Interviewer: The target is the chi subunit of DNA polymerase III: MTKISFYLFETSQERQVESACRLCRKLVKQQQKLWWFCPDLELQKQLDERLWTFDRESFITHGIDQPHAFVCISSHLPTSKEWIVFNFNNQALEQMSEFSHIIEIIENTESAKQIGREKFKLYRRLGVEPRTFKL

The starting nanobody is: DVQLVESGGGLVQAGGSLGLSCAASGTISSDNFMGWYRQAPGKQREMVATSLSGGTIYYADSAKGRFTISRDNAKNTVYLQMNSLKPEDTAVYYCNYRFRDSSGYQGQYWGQGTQVTVSS

In silico complex, binder last:
């Protein structure tokens, strides 16, 4: 059954890109490979560049459409279950049964929270109760 | 392949200064980091200072105000000027080169290290 995790930042003004990098560092230390699903090409560039400068102590390999790296950023979804999928799109992933783990990061803004609520509702309609982590 | 050659280490009295250099040779990408890391006996390797090819520079808190990193992109060489040295700066200093090539592949190389010893 697909695991779905929502990360909410209720007291922080931290941007989604920064939160994604921090969570990424934790998961890559656990030898997890990450697929960053991101149809917005401007956001792809921001994610790619931020990871490049984010952690100077460790080396997190990444790139746009680079499936050999620890973090593959793409406008396409992965075709295997080996990846933990970060969903940067504004819609829930209706194909969720094709993935083992989906991560949603919800910024502390009203528009992001509204989008997050709609995603949460869809996952529940598809038969999964998402887990919520408040930061 | 890339090779890194460090130089400039040695023995210095506390309060003194040393300059390190690291020249990178081989196939050098235009998009890279060069920097200095150090490892004292019994401790983990830690970042000291890094310089991106675009000019952005980062320092560890222990280095701020005392050390200056600089970079000559034409020579693919990075320098570390260390002033007001303290015995706790004693370590092997390593040059590091991280790169991104035009195909998006990323990698890194390490130098052999140069000993810096600061006597009290």
């Amino acid at each position: 059954m697909t695991k779905i995790s929502f990360y909410l930042f209720e007291t922080s003004q931290e941007r989604q890109v920064e939160s994604a990098c921090r969570l990424c560092r934790k998961l890559v230390k656990q030898q997890q490979k990450l697929w960053w699903f991101c149809p917005d090409l401007e956001l792809q560039k921001q994610l790619d560049e931020r990871l490049w400068t984010f952690d100077r102590e460790s080396f997190i390999t990444h790139g746009i459409d680079q499936p050999h790296a620890f973090v593959c950023i793409s406008s396409h979804l992965p075709t295997s279950k080996e990846w933990i999928v970060f969903n940067f799109n504004n819609q829930a992933l209706e194909q969720m049964s094709e993935f083992s783990h989906i991560i949603e990061i919800i910024e502390n803004t009203e528009s992001a929270k509204q989008i997050g609520r709609e995603k949460f509702k869809l996952y529940r309609r598809l038969g999964v109760e998402p887990r919520t982590f408040k930061l | 392949d890339v090779q890194l050659v460090e130089s400039g280490g040695g023995l210095v009295q506390a309060g003194g200064s040393l300059g390190l250099s690291c020249a990178a040779s081989g196939t050098i990408s235009s998009d890279n980091f060069m920097g200095w890391y150090r490892q004292a006996p019994g401790k983990q390797r830690e970042m000291v200072a890094t310089s991106l090819s675009g000019g952005t520079i980062y320092y560890a808190d222990s280095a701020k105000g005392r050390f200056t990193i600089s970079r000559d992109n034409a020579k693919n060489t990075v320098y570390l000027q260390m002033n007001s040295l303290k015995p706790e700066d004693t370590a092997v200093y390593y040059c590091n080169y991280r790169f991104r090539d035009s195909s998006g592949y990323q990698g890194q190389y390490w130098g052999q290290g140069t000993q810096v010893t600061v006597s009290s």

Where do they meet?

Designer: Around a helix carrying target D48, W52 and T53, and the stretch from R56 to Q66. Nanobody CDR1 lies against the helix, framework and CDR2 residues meet target R56 and E57, and CDR3 spans the site. Numbering is sequential along each chain, not an antibody scheme. All structures and outcomes here are computed predictions, not measurements.

Interviewer: With the starting design as the reference, is Q108E expected to keep, gain or lose binding?

Designer: It is likely to keep it. Glutamate at this CDR3 position rests against target F59 as the similarly shaped glutamine does, and binder Y105 picks up a contact with target H68. With no clear gain, the reference stays.

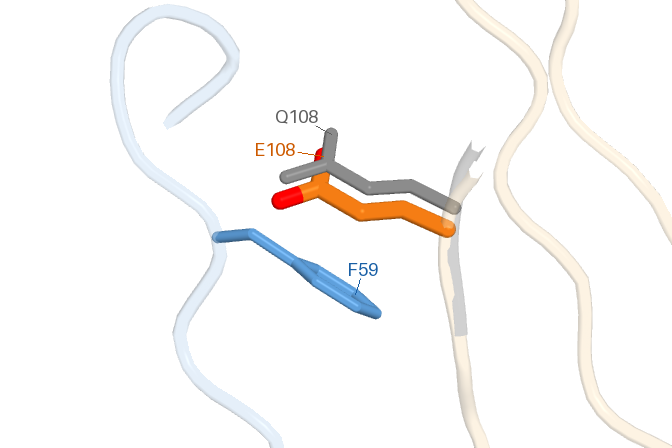
Q108E beside target F59, with the old side chain gray, the new one orange and the target blue. Here and below, any dashes link polar atoms that lie close in one sampled model; the description keeps to bonds found in a majority of the models.

Interviewer: Is Y58F/F99M/Q108E harmful or helpful to the complex?

Designer: Very harmful, by prediction. In the reference, CDR2's Y58 leans on target R56, and CDR3's F99 grazes target W52. The variant has no reliable placement, so its contacts are unknown. Since Q108E alone is tolerated, suspicion falls on the lost hydroxyl at 58 or the lost ring at 99.

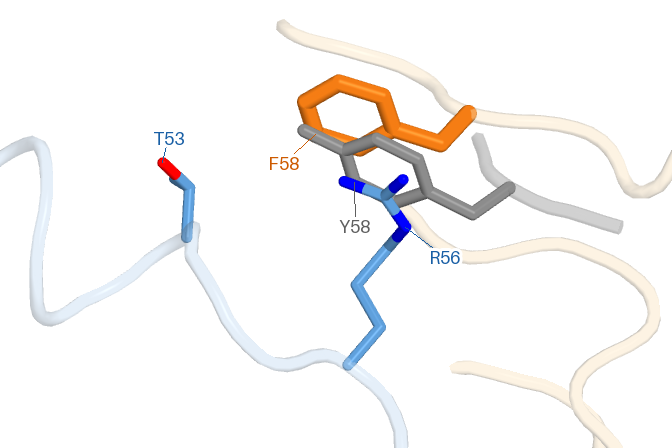
Y58F with target T53 and R56.

Interviewer: What happens to binding with F33K/Y58L/F99M?

Designer: Predicted binding decreases, and no convincing complex emerges. Each mutation removes an aromatic ring, including that of CDR1's F33, which covers target W52 and T53. Losing those flat surfaces may matter, but the blame cannot be divided.

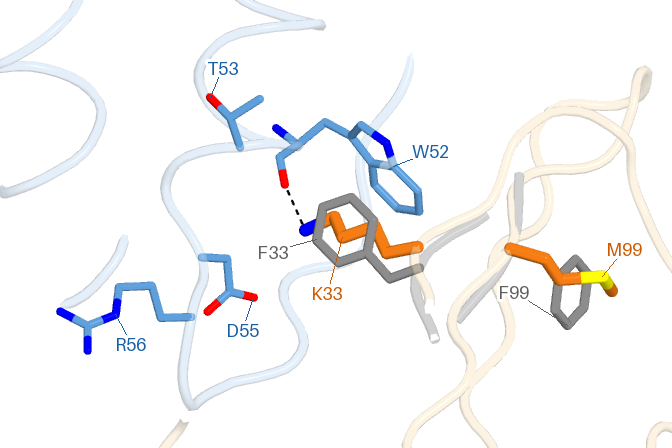
F33K and F99M with target W52, T53, D55 and R56.

Interviewer: I need a binder at least as good as the reference. Does F99V clear that bar?

Designer: No, it is predicted to fall far short, with no dependable binding position. The faint contact between binder F99 and target W52 doesn't explain that. Perhaps the ring supports the shape of CDR3 in a way that a small, branched valine cannot.

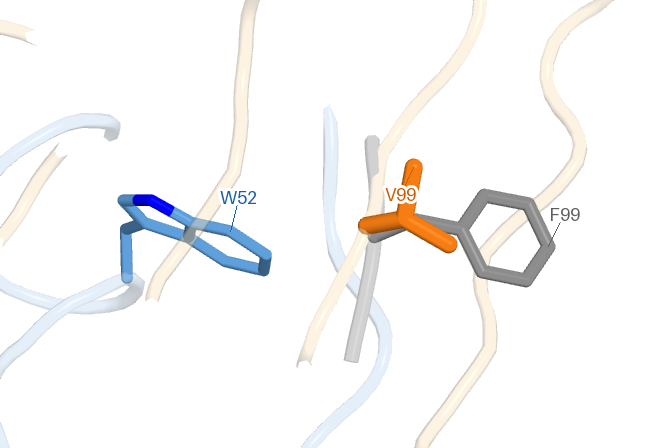
F99V beside target W52.

Interviewer: Does D31E/T50S/R98S tend to improve or spoil binding?

Designer: It is expected to spoil it badly, leaving the placement uncertain. In the reference, CDR1's D31 hydrogen-bonds to target W52, and CDR2's T50 only brushes target R56. CDR3's R98 bonds to the target backbone at R56 and S58 and lies against F59. Serine lacks that reach, making R98S a plausible cause, though it is not isolated.

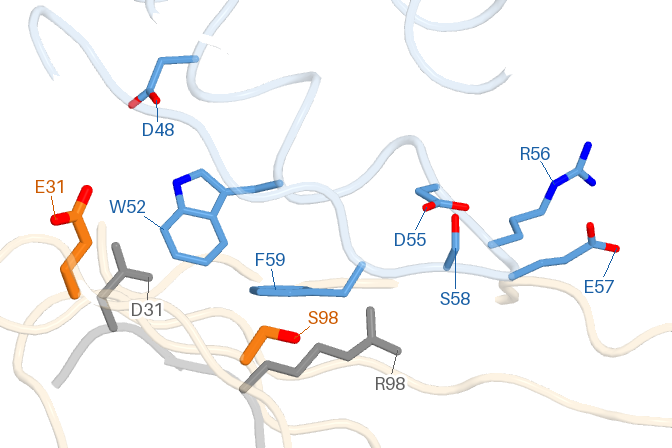
R98S and D31E with target residues including W52, R56, S58 and F59.

Interviewer: Does binding rise after S103G?

Designer: No, computed binding falls. The backbone of CDR3's S103 hydrogen-bonds to target Q66, whereas glycine hardly reaches it. Glycine has the same backbone groups, so its extra flexibility may be what lets the bond go.

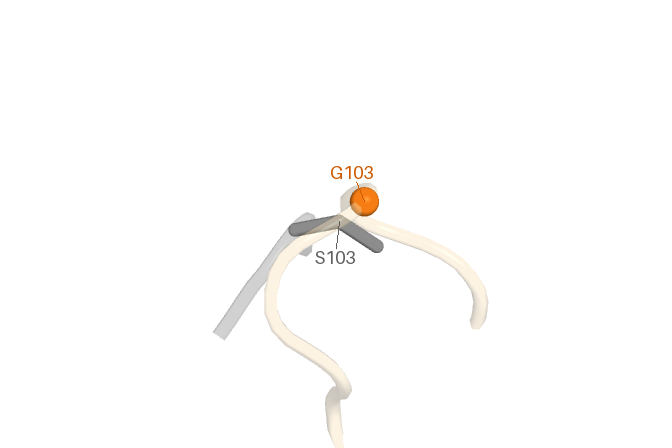
S103G in the nanobody, with no target residue close enough to be drawn.

Interviewer: Should Q106I keep, gain or lose binding?

Designer: It is expected to lose a great deal. CDR3's Q106 nestles against target W52, F59 and H62 and hydrogen-bonds to the H62 backbone. The variant cannot be placed reliably. Isoleucine's side chain offers no hydrogen bond, and its branching near the backbone may crowd this spot.

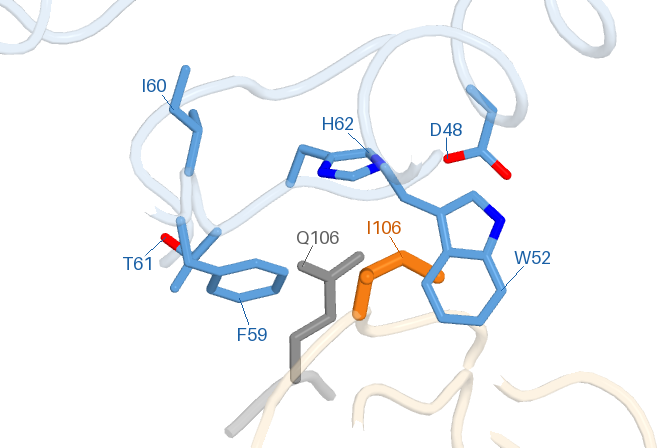
Q106I with target residues including W52, F59 and H62.

Interviewer: Does D31T help or harm?

Designer: It harms the modelled binding. Aspartate's hydrogen bond to target W52 gives way to a glancing contact, perhaps because threonine's hydroxyl has less reach. Binder R98 also gains contact with W52 but loses its bond to the backbone of target S58. The starting design remains the reference.

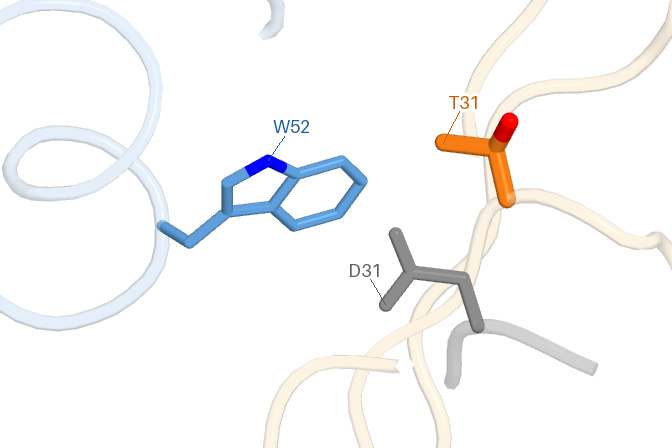
D31T beside target W52.

Interviewer: Suppose R100W is introduced. What happens?

Designer: Predicted binding drops sharply. CDR3's R100 forms salt bridges with target D48 and E49 and rests on W52, while the variant finds no trustworthy position. A bulky, neutral tryptophan cannot pair with those acids, which probably contributes.

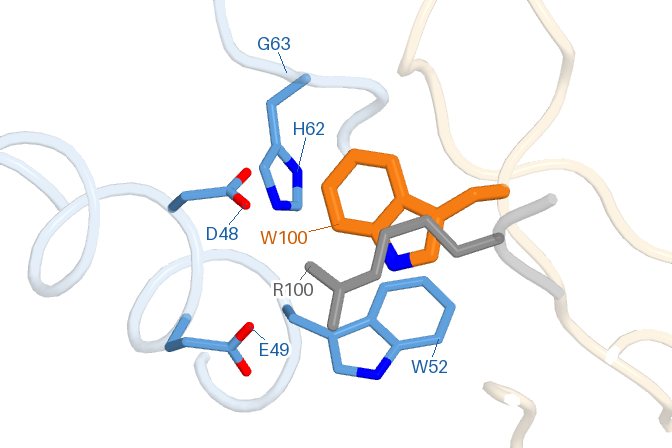
R100W laid onto the reference's pose, with target residues including D48, E49 and W52.

Interviewer: Is F33D/F99Y/R100K at least as good as the reference?

Designer: Yes, it is predicted to surpass it, and becomes the new reference. K100 keeps the salt bridge to target D48 but gives up E49 and W52. D33 loses phenylalanine's packing and, like Y99, only skims target W52.

Elsewhere, binder R98 gains packing against target W52 and R56 but loses its S58 backbone bond, and binder Y105 reaches target T61. Binder Q106 loses its contact with target F59 and its side-chain bond to the H62 backbone. These mixed changes don't clearly explain the gain, and no single mutation can take credit. The variant does preserve a ring at 99 and a positive charge at 100.

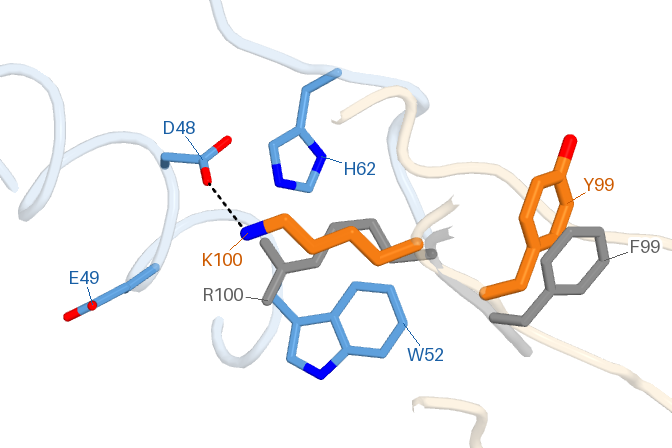
R100K and F99Y with target D48, E49, W52 and H62.

Interviewer: On that background, does Q106S improve or spoil binding?

Designer: It improves predicted binding and is carried forward. In the outgoing reference, Q106 hydrogen-bonds to target D48 and H62. Serine gives up those bonds but keeps the packing against W52 and H62 and a backbone-to-backbone bond with H62. Binder D33 also gains a hydrogen bond to target W52. Given the isoleucine result, I infer that a small, unbranched residue lets the backbones meet more comfortably.

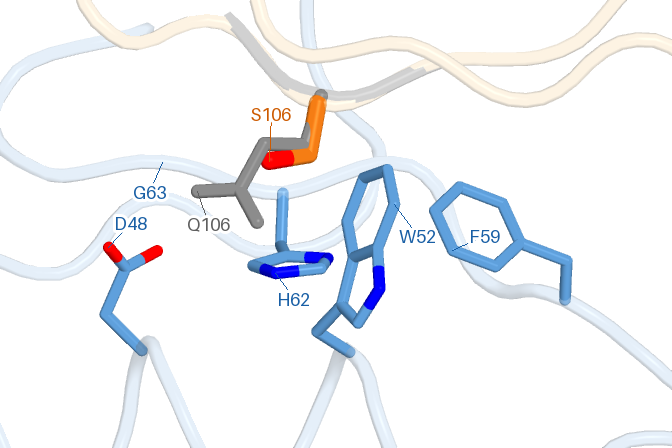
Q106S with target residues including D48, W52 and H62.

Interviewer: Does R98H raise binding?

Designer: No, modelled binding falls steeply, with no credible arrangement of the pair. Arginine lies along target W52 and F59 while bonding to the R56 backbone. Histidine is shorter and mostly neutral, so it probably cannot do both jobs. That also fits the loss in the variant containing R98S.

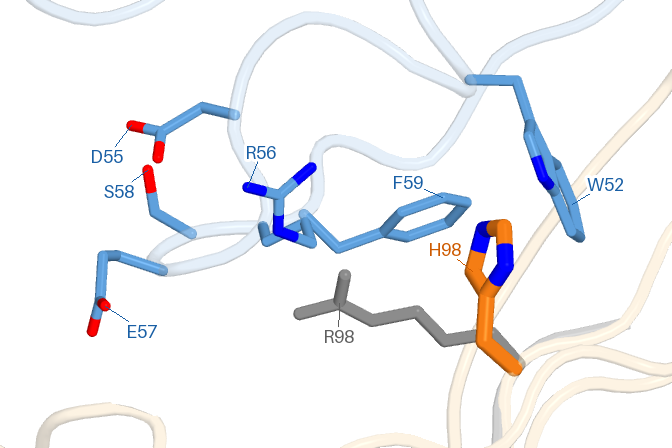
R98H laid onto the reference's pose, with target residues including W52, R56 and F59.

Interviewer: Is D33E/Y58H/S106A expected to keep, gain or lose binding?

Designer: It is expected to keep it, so the reference is unchanged. E33 trades aspartate's contacts with target W52 for a salt bridge to R56. H58 still leans on that arginine and adds a hydrogen bond. A106 reproduces serine's contacts, suggesting the hydroxyl is dispensable, although gains and losses could be cancelling here.

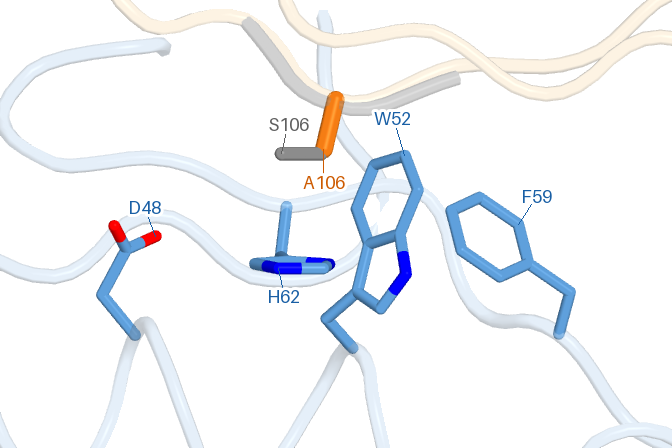
S106A with target D48, W52, F59 and H62.

Interviewer: Is Y99F/Y105K/Q108E helpful or harmful?

Designer: Severely harmful in the prediction, with the placement unresolved. In the reference, CDR3's Y105 spreads across target T61, Q66, H68 and A69, a surface that slender, charged lysine may cover poorly. Phenylalanine at 99, near target W52, and glutamate at 108, beside target F59, are tolerated in the starting background. That makes Y105K the main suspect, without proving it.

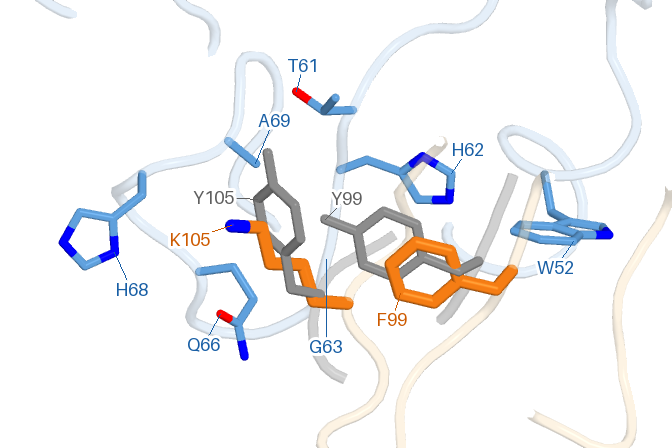
Y105K and Y99F with target residues including W52, T61, Q66, H68 and A69.

Interviewer: What happens with D33W?

Designer: Predicted binding increases, and this becomes the reference. Aspartate touches and hydrogen-bonds to target W52, whereas tryptophan forgoes the bond and covers W52, T53 and R56. Binder M47, in the framework, now meets target R56 too, and binder R98 regains its bond to the target S58 backbone. A broad ring suits aromatic and arginine neighbours, so the wider coverage probably outweighs the lost bond.

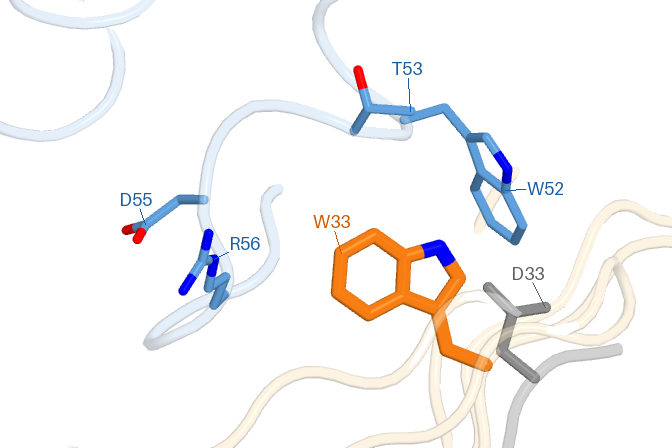
D33W with target W52, T53, D55 and R56.

Interviewer: Which design is best overall?

Designer: This one, F33W/F99Y/R100K/Q106S relative to the start. It is predicted to bind far better, with a confidently modelled interface: DVQLVESGGGLVQAGGSLGLSCAASGTISSDNWMGWYRQAPGKQREMVATSLSGGTIYYADSAKGRFTISRDNAKNTVYLQMNSLKPEDTAVYYCNYRYKDSSGYSGQYWGQGTQVTVSS

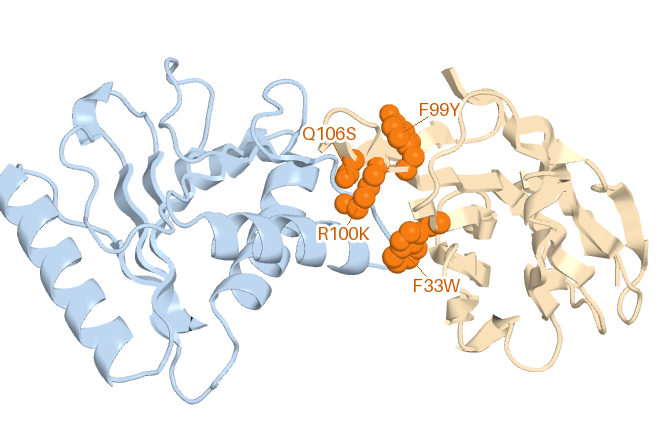
The final complex, with the target pale blue, the binder pale orange and the F33W/F99Y/R100K/Q106S side chains as orange spheres.

Interviewer: What does this target want from a binder?

Designer: The predictions favor surrounding target W52 while holding the neighbouring backbone. On the binder, that means tryptophan at 33 for broad packing, arginine at 98 to bond with the target backbone at D55, R56 and S58, and a positive charge at 100 facing target D48. They favor a small residue at 106, against target H62, and apparently aromatic rings at 99 and 105, though the case for 105 rests on a combined variant.

Binder D31 and S103 are worth keeping. Y37, M47 and Y58 hold the target's R56 and E57 stretch, while 108 accepts glutamine or, in the starting background, glutamate. The predictions argue against shortening 98, removing the ring at 99, and placing tryptophan at 100, glycine at 103 or isoleucine at 106.